Q: An arginine on one of the target's helices lies against the antibody's long heavy-chain loop. The target is a DUF1858 domain-containing protein from Euryarchaeota archaeon RBG_16_68_12, and the binder is an Fv.

Target: MRPARPAKRSARITGKEAVHDLAERDPGLRLALLSYGICGCCVGDAPLADAAAQRGVDLKSLLKELNALV

Starting design: VH: QVQLQESGPGLVKPSETLSVTCTVSGGSITGIDYLWGWIRQPPGKGLEWIGSIYNGVVTNYNPSLKSRVTISVDTSKNQFSLKLSSVTAADTAVYYCAREAIVLPPGPGERSSLKIDHWGQGTLVTVSS VL: DIQMTQSPSTLSASVGDSVTITCRASQSVRNNVAWYQQKPGKAPKLLIYKASSLESGVPSRFSGSGSGTEFTLTISSLQPDDFATYYCQQDNVYRLTFGQGTKLEIK

Computed backbone of the complex, before any changes:
């Protein structure tokens, strides 16, 4: 059972964050990442930028989408 | 075995709020594996997706209906509900609740896809004076 | 929004025939297409997902193909149980759009 995410304004996402941490932070971020095939349980500590590159996902477009959710 | 069952008033007056509740058995609506959605079908017409909810909190709505739609959950009853405000005769339809599965893994340069693998039986809601 | 246009709207065929139903997306949806069968008074039933993957328990006479903007559902060797209405569905950024449906009628 995971604890409730702290209620606070999140720092902007830069692509240096570990995918696992982003997915744990926010259910909306988890869902958006899954839509690109980026799974926190599959890539763990990998930085978001690396996971995006491995999936062939344009990082700037991804960051715009994710930052609109936080 | 997951089952979905719609319930709610079958008759709603114009300008009022339409409300339908889906009761889910055989699986949790607050899990991370599925989205939970609403689709409607006017009599003799096609299917229209209304919106979905993920993990009890993340909503996504059809842009054409977004201003009138609210989807919510009651985790204690394992239910999710649709409210559609300011209804007209055009909102008369069979309303289906649905489980939407995320299909993984996508290929290179692809996005994950969705499939609706379980539907409720549907409930007719008529908007009439 | 992405529009899905099915053709034909109505299709007449005999038991044993093979038929093809087409969906065209207004912009690329890659392979994010599913197909559903619906009989009168019943909820739709999933047949095909991810353009060409057969759902468990669906007969192999159903097949799907296509990518990008053009998609087909093929039903080979029609059975009496196959006379129904068929819908395609795309998904994009968690939003779903259905085609208007194709009614498959017995000739």

How do they meet?

A: Every structure and outcome here is computed, and none is measured. Numbering runs sequentially along each chain. That arginine is target R55, which hydrogen-bonds to the backbone of CDR-H3. The same loop reaches target L34, S35 and Y36. CDR-H1 and CDR-H2 cover target P27, R30 and L31, and light Y94 rests on L31 and S35. Each step edits the incumbent, the best design so far.

Q: I need a binder at least as good as the incumbent. Does heavy G107N clear that bar?

A: No, it is predicted to fall short. G107, in CDR-H3, only grazes target R55, and the variant has no reliable pose. Asparagine may disturb the loop's turn, but the contacts don't establish a cause.

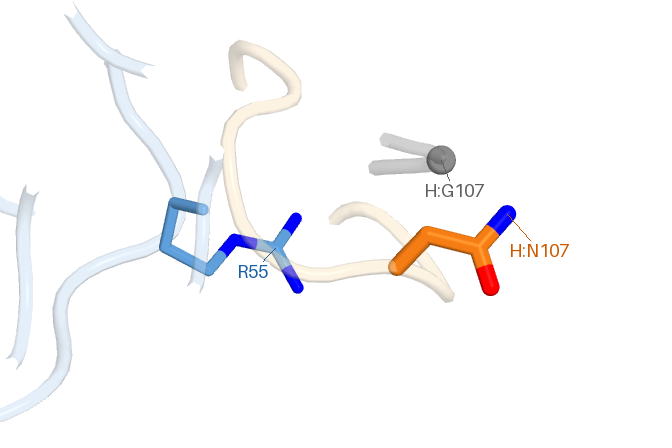
Heavy G107N, laid onto the earlier pose near target R55, with the old side chain gray, the new one orange and target residues blue. In every panel, a dashed line is a polar contact in that particular model; the description keeps to bonds found in a majority of the models.

Q: Do heavy L35P, Y54W and L104F together improve, impair or maintain binding?

A: They likely impair it. Heavy L35 in CDR-H1 and Y54 in CDR-H2 lie against target L31, while L104 in CDR-H3 brushes target L34 and G37. The variant cannot be placed confidently. Proline could distort the backbone and larger rings could crowd the interface, but no single edit can be blamed.

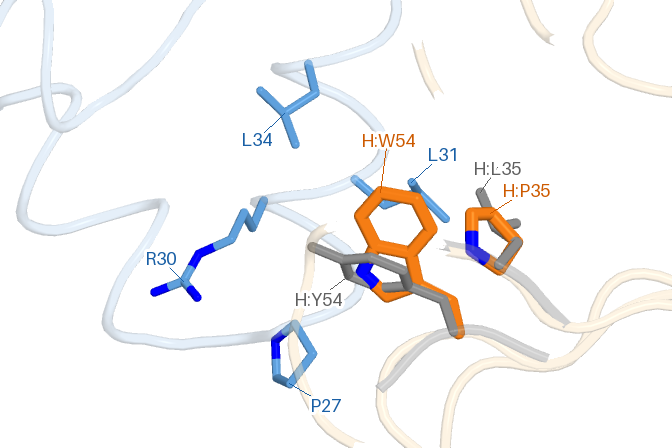
Heavy Y54W and L35P, laid onto the earlier pose near target P27, R30, L31 and L34.

Q: If heavy Y54F were made, would binding suffer?

A: No, predicted binding holds steady. Phenylalanine keeps tyrosine's contact with target L31 and also meets R30 and L34, suggesting that the hydroxyl is dispensable. The incumbent stays.

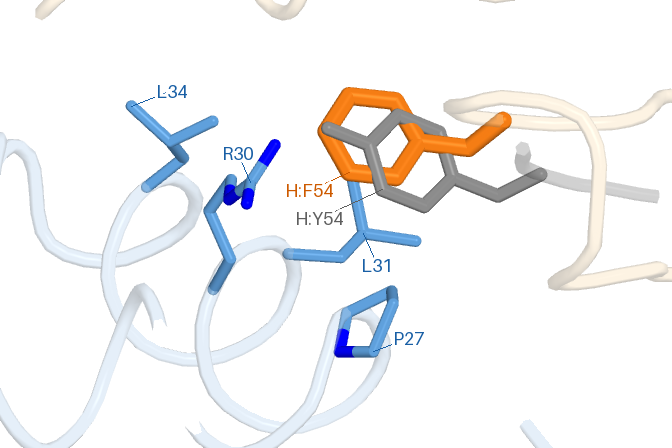
Heavy Y54F with target P27, R30, L31 and L34.

Q: Would heavy S112G bind any differently from the incumbent?

A: Yes, more strongly in the prediction, so it is carried forward. This CDR-H3 serine lies against target S35 and hydrogen-bonds to the backbone of target L34. Glycine gives up both, keeping the main-chain bond with S35. Meanwhile heavy P105 takes over from P106 at target G37 and R55, and also meets Y36. Removing the side chain may let the loop settle better.

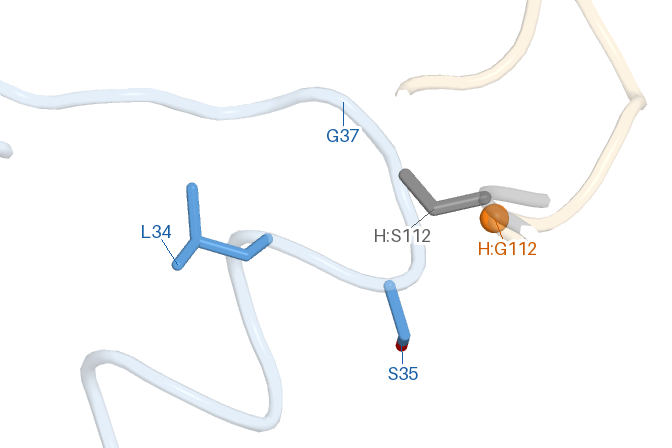
Heavy S112G with target L34, S35 and G37.

Q: Does a variant with heavy N60I, P108E and R111L at least match the incumbent?

A: No, it is predicted to fall far short, with no dependable pose. N60 in CDR-H2 hardly reaches target L31, but in CDR-H3, P108 rests on target R55, and R111 hydrogen-bonds to S35 and Y36 and forms a salt bridge with E65. Leucine cannot supply those polar contacts. That is a plausible cause, though the edits are not separated.

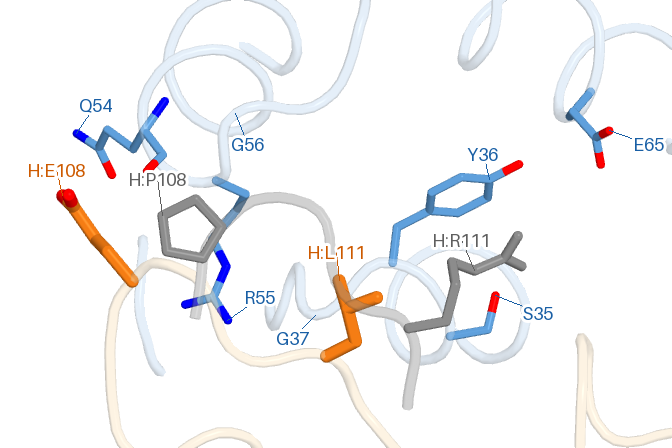
Heavy R111L and P108E with target S35, Y36, G37, Q54, R55, G56 and E65.

Q: What is the estimate for heavy I32D: improved, impaired or maintained binding?

A: Likely impaired. The CDR-H1 isoleucine leans on target R30, and aspartate replaces that contact with a salt bridge. An exposed charge pair competes with water and may not repay the lost nonpolar contact.

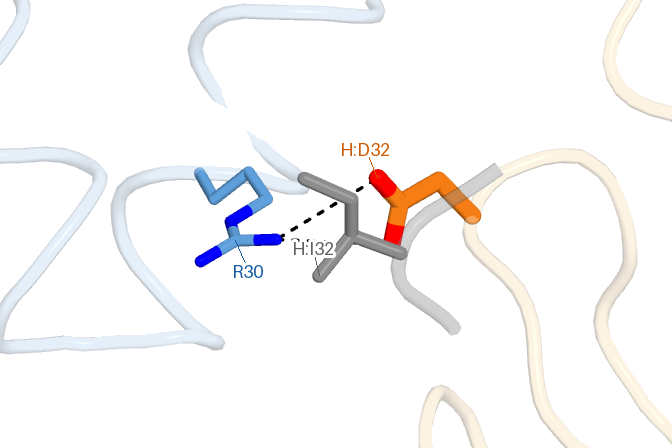
Heavy I32D with target R30.

Q: Would binding suffer with heavy G107Q?

A: Yes, it is expected to. Glycine's faint contact with target R55 gives way to an uncertain pose. Both amides tried here do worse, for reasons the contacts leave open.

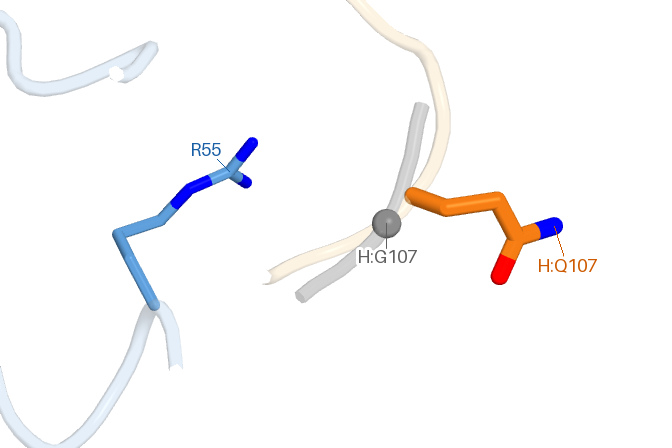
Heavy G107Q with target R55.

Q: Would heavy P105G change how well the binder binds?

A: Yes, it is modelled as binding far more weakly. P105 sits against target Y36 and G37, and its backbone hydrogen-bonds to R55. With glycine, no trustworthy pose emerges. Proline's ring probably supplies both a contact surface and the stiffness that aims CDR-H3 at the target.

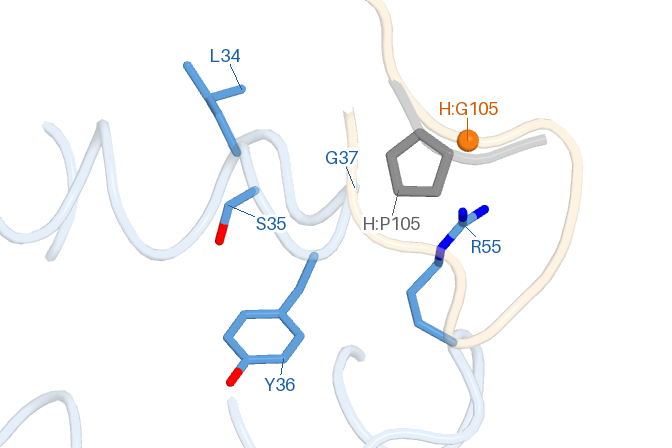
Heavy P105G, laid onto the earlier pose near target L34, S35, Y36, G37 and R55.

Q: Do heavy N60L, heavy R111Q and light Y94N together meet the incumbent's standard?

A: No, the prediction puts them far below it, without a settled pose. N60 only skims target L31. Glutamine cannot reproduce R111's salt bridge with target E65, and asparagine lacks the ring with which light Y94, in CDR-L3, covers target L31 and S35. Either loss could matter.

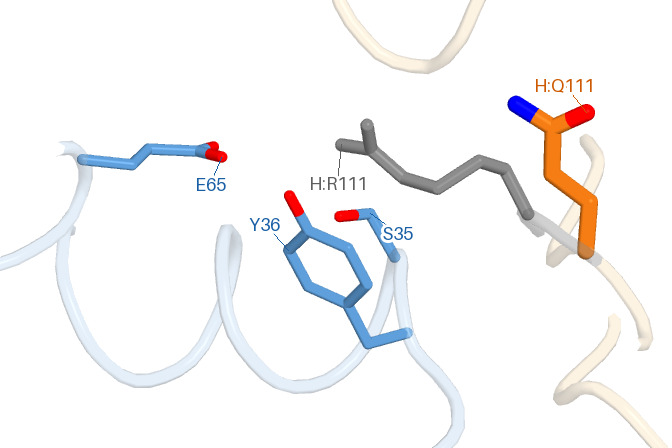
Heavy R111Q, laid onto the earlier pose near target S35, Y36 and E65.

Q: Does heavy G112A improve, impair or maintain binding?

A: It likely improves it, and becomes the incumbent. Alanine keeps the main-chain bond with target S35 and adds a methyl group against that residue. The contacts with target Y36, G37 and R55 pass from heavy P105 to P106, so the earlier shift toward P105 is not needed for a gain. Since glycine beats serine and alanine beats glycine, this spot seems to favor a small side chain without a hydroxyl.

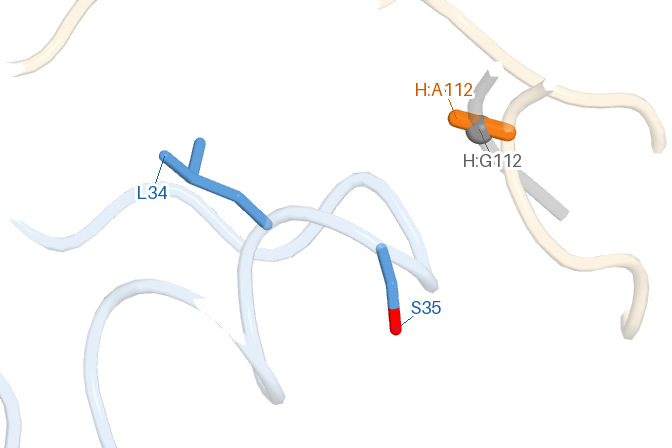
Heavy G112A with target L34 and S35.

Q: Would heavy Y54F hurt binding on this incumbent?

A: No, computed binding is about level. Both rings lie against target R30 and L31, again suggesting that the hydroxyl adds little. Tyrosine stays.

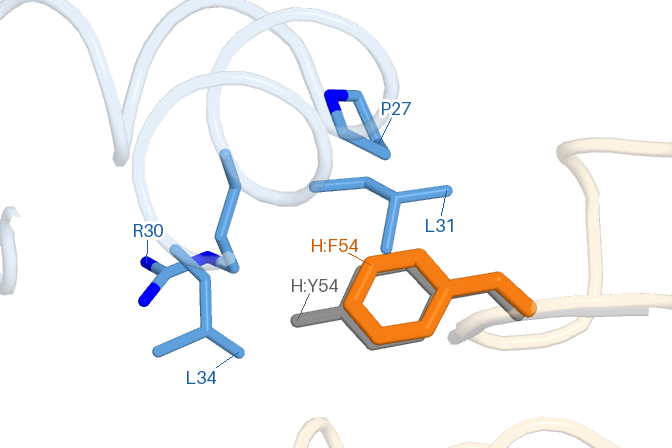
Heavy Y54F with target P27, R30, L31 and L34.

Q: Would heavy L104A, G109S and A112V together bind any differently?

A: Yes, more weakly by prediction. A104 loses leucine's glancing contact with target L34 and G37. S109 keeps the main-chain bond with target R55 and adds a bond to the backbone of G56, while V112 reaches L34 as well as S35. However, heavy P106 loses Y36, G37 and R55, and P105 recovers only G37. The new contacts may come at the cost of the loop's fit, though the responsible edit is unknown.

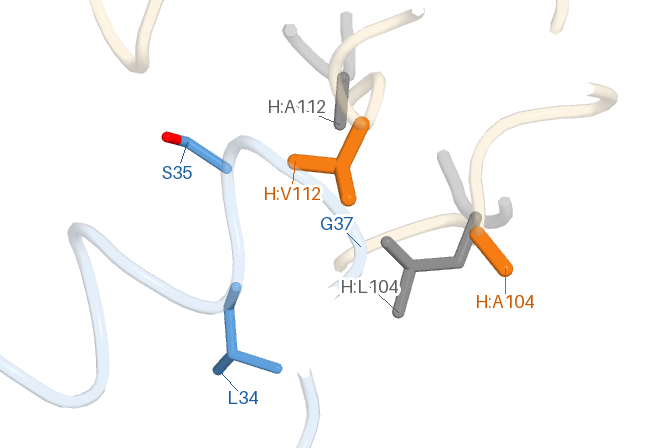
Heavy A112V and L104A with target L34, S35 and G37.

Q: Is heavy N60L alone at least as good as the incumbent?

A: Yes, it is predicted to surpass it, and is kept. Asparagine has no lasting target contact here, whereas leucine just reaches target L31. A nonpolar neighbor should suit L31, but so faint a contact may not explain the whole gain. This also points to heavy R111Q or light Y94N as the trouble in the earlier combination, although the background has changed.

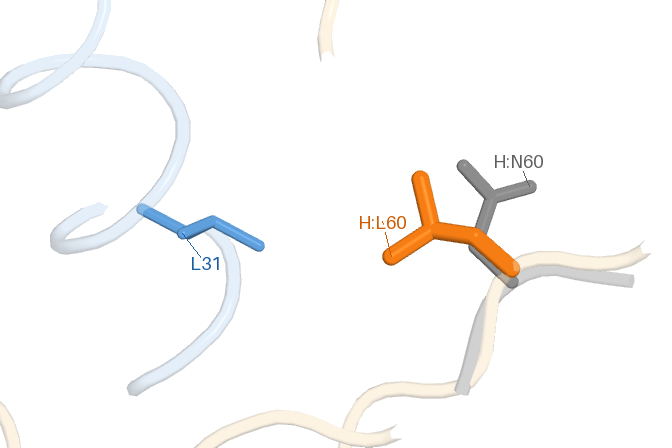
Heavy N60L with target L31.

Q: Do heavy I32D, D33F and G107Y together improve, impair or maintain binding?

A: They likely improve it, and all are carried forward. D32 keeps isoleucine's contact with target R30 and adds a salt bridge. Next door in CDR-H1, D33 has no consistent partner, while F33 lies against target L34, C39 and C41, a nonpolar patch suited to a ring. Y107 retains the backbone bond to target R55 that glycine makes in the incumbent, so glycine is not obligatory there. F33 is a tempting explanation, since I32D alone does worse, but no variant isolates it.

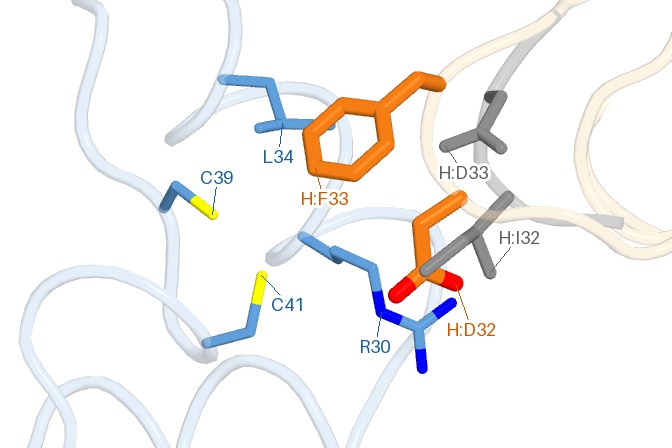
Heavy I32D and D33F with target R30, L34, C39 and C41.

Q: If light R95P were made, would binding suffer?

A: Yes, predicted binding drops. Neither residue at this CDR-L3 position holds on to the target, but neighboring light Y94 loses its contact with target L31 and its bonds to the backbone of L31 and S35. Proline probably reshapes the loop and displaces the tyrosine.

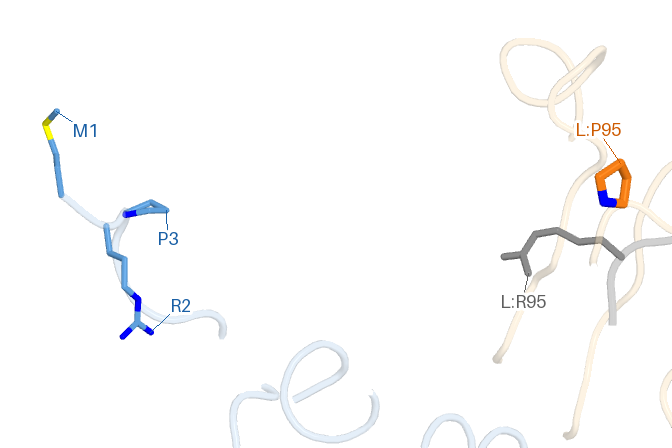
Light R95P with target M1, R2 and P3.

Q: Which design comes out best?

A: The one carrying heavy I32D, D33F, N60L, G107Y and S112A. It is predicted to bind far better than the start, with a confidently modelled interface.

Final design: VH: QVQLQESGPGLVKPSETLSVTCTVSGGSITGDFYLWGWIRQPPGKGLEWIGSIYNGVVTLYNPSLKSRVTISVDTSKNQFSLKLSSVTAADTAVYYCAREAIVLPPYPGERASLKIDHWGQGTLVTVSS VL: DIQMTQSPSTLSASVGDSVTITCRASQSVRNNVAWYQQKPGKAPKLLIYKASSLESGVPSRFSGSGSGTEFTLTISSLQPDDFATYYCQQDNVYRLTFGQGTKLEIK

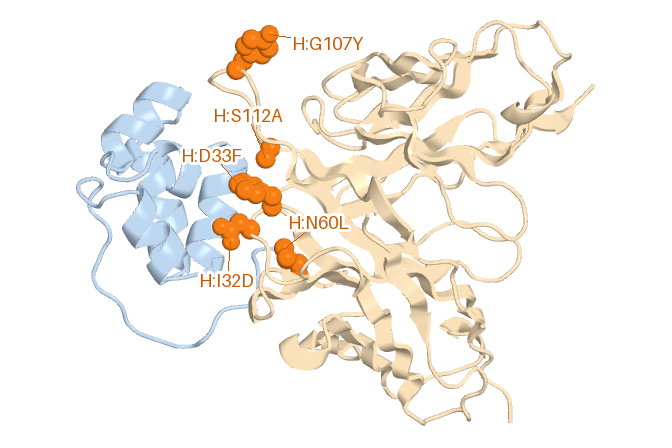
The whole final complex, with the target pale blue, the binder pale orange and side chains that differ from the start as orange spheres.

Q: What does this target want from a binder?

A: The predictions favor nonpolar cover for target P27 and L31, supplied by heavy L35, V57, V58 and either tyrosine or phenylalanine at heavy 54, with leucine at heavy 60 nearby. The best design also sets heavy F33 against target L34, C39 and C41, and heavy D32 against R30, although that aspartate is favored only in combination.

Around target S35, they favor a small alanine at heavy 112, the long, hydrogen-bonding arginine at heavy 111, and the ring and hydroxyl of light Y94. Target R55 is held largely by the CDR-H3 backbone, with proline at heavy 105 especially important.

They disfavor glycine at heavy 105, amides at heavy 107, proline at light 95 and the combinations that replace heavy R111. An added salt bridge or hydrogen bond does not by itself make a better predicted binder.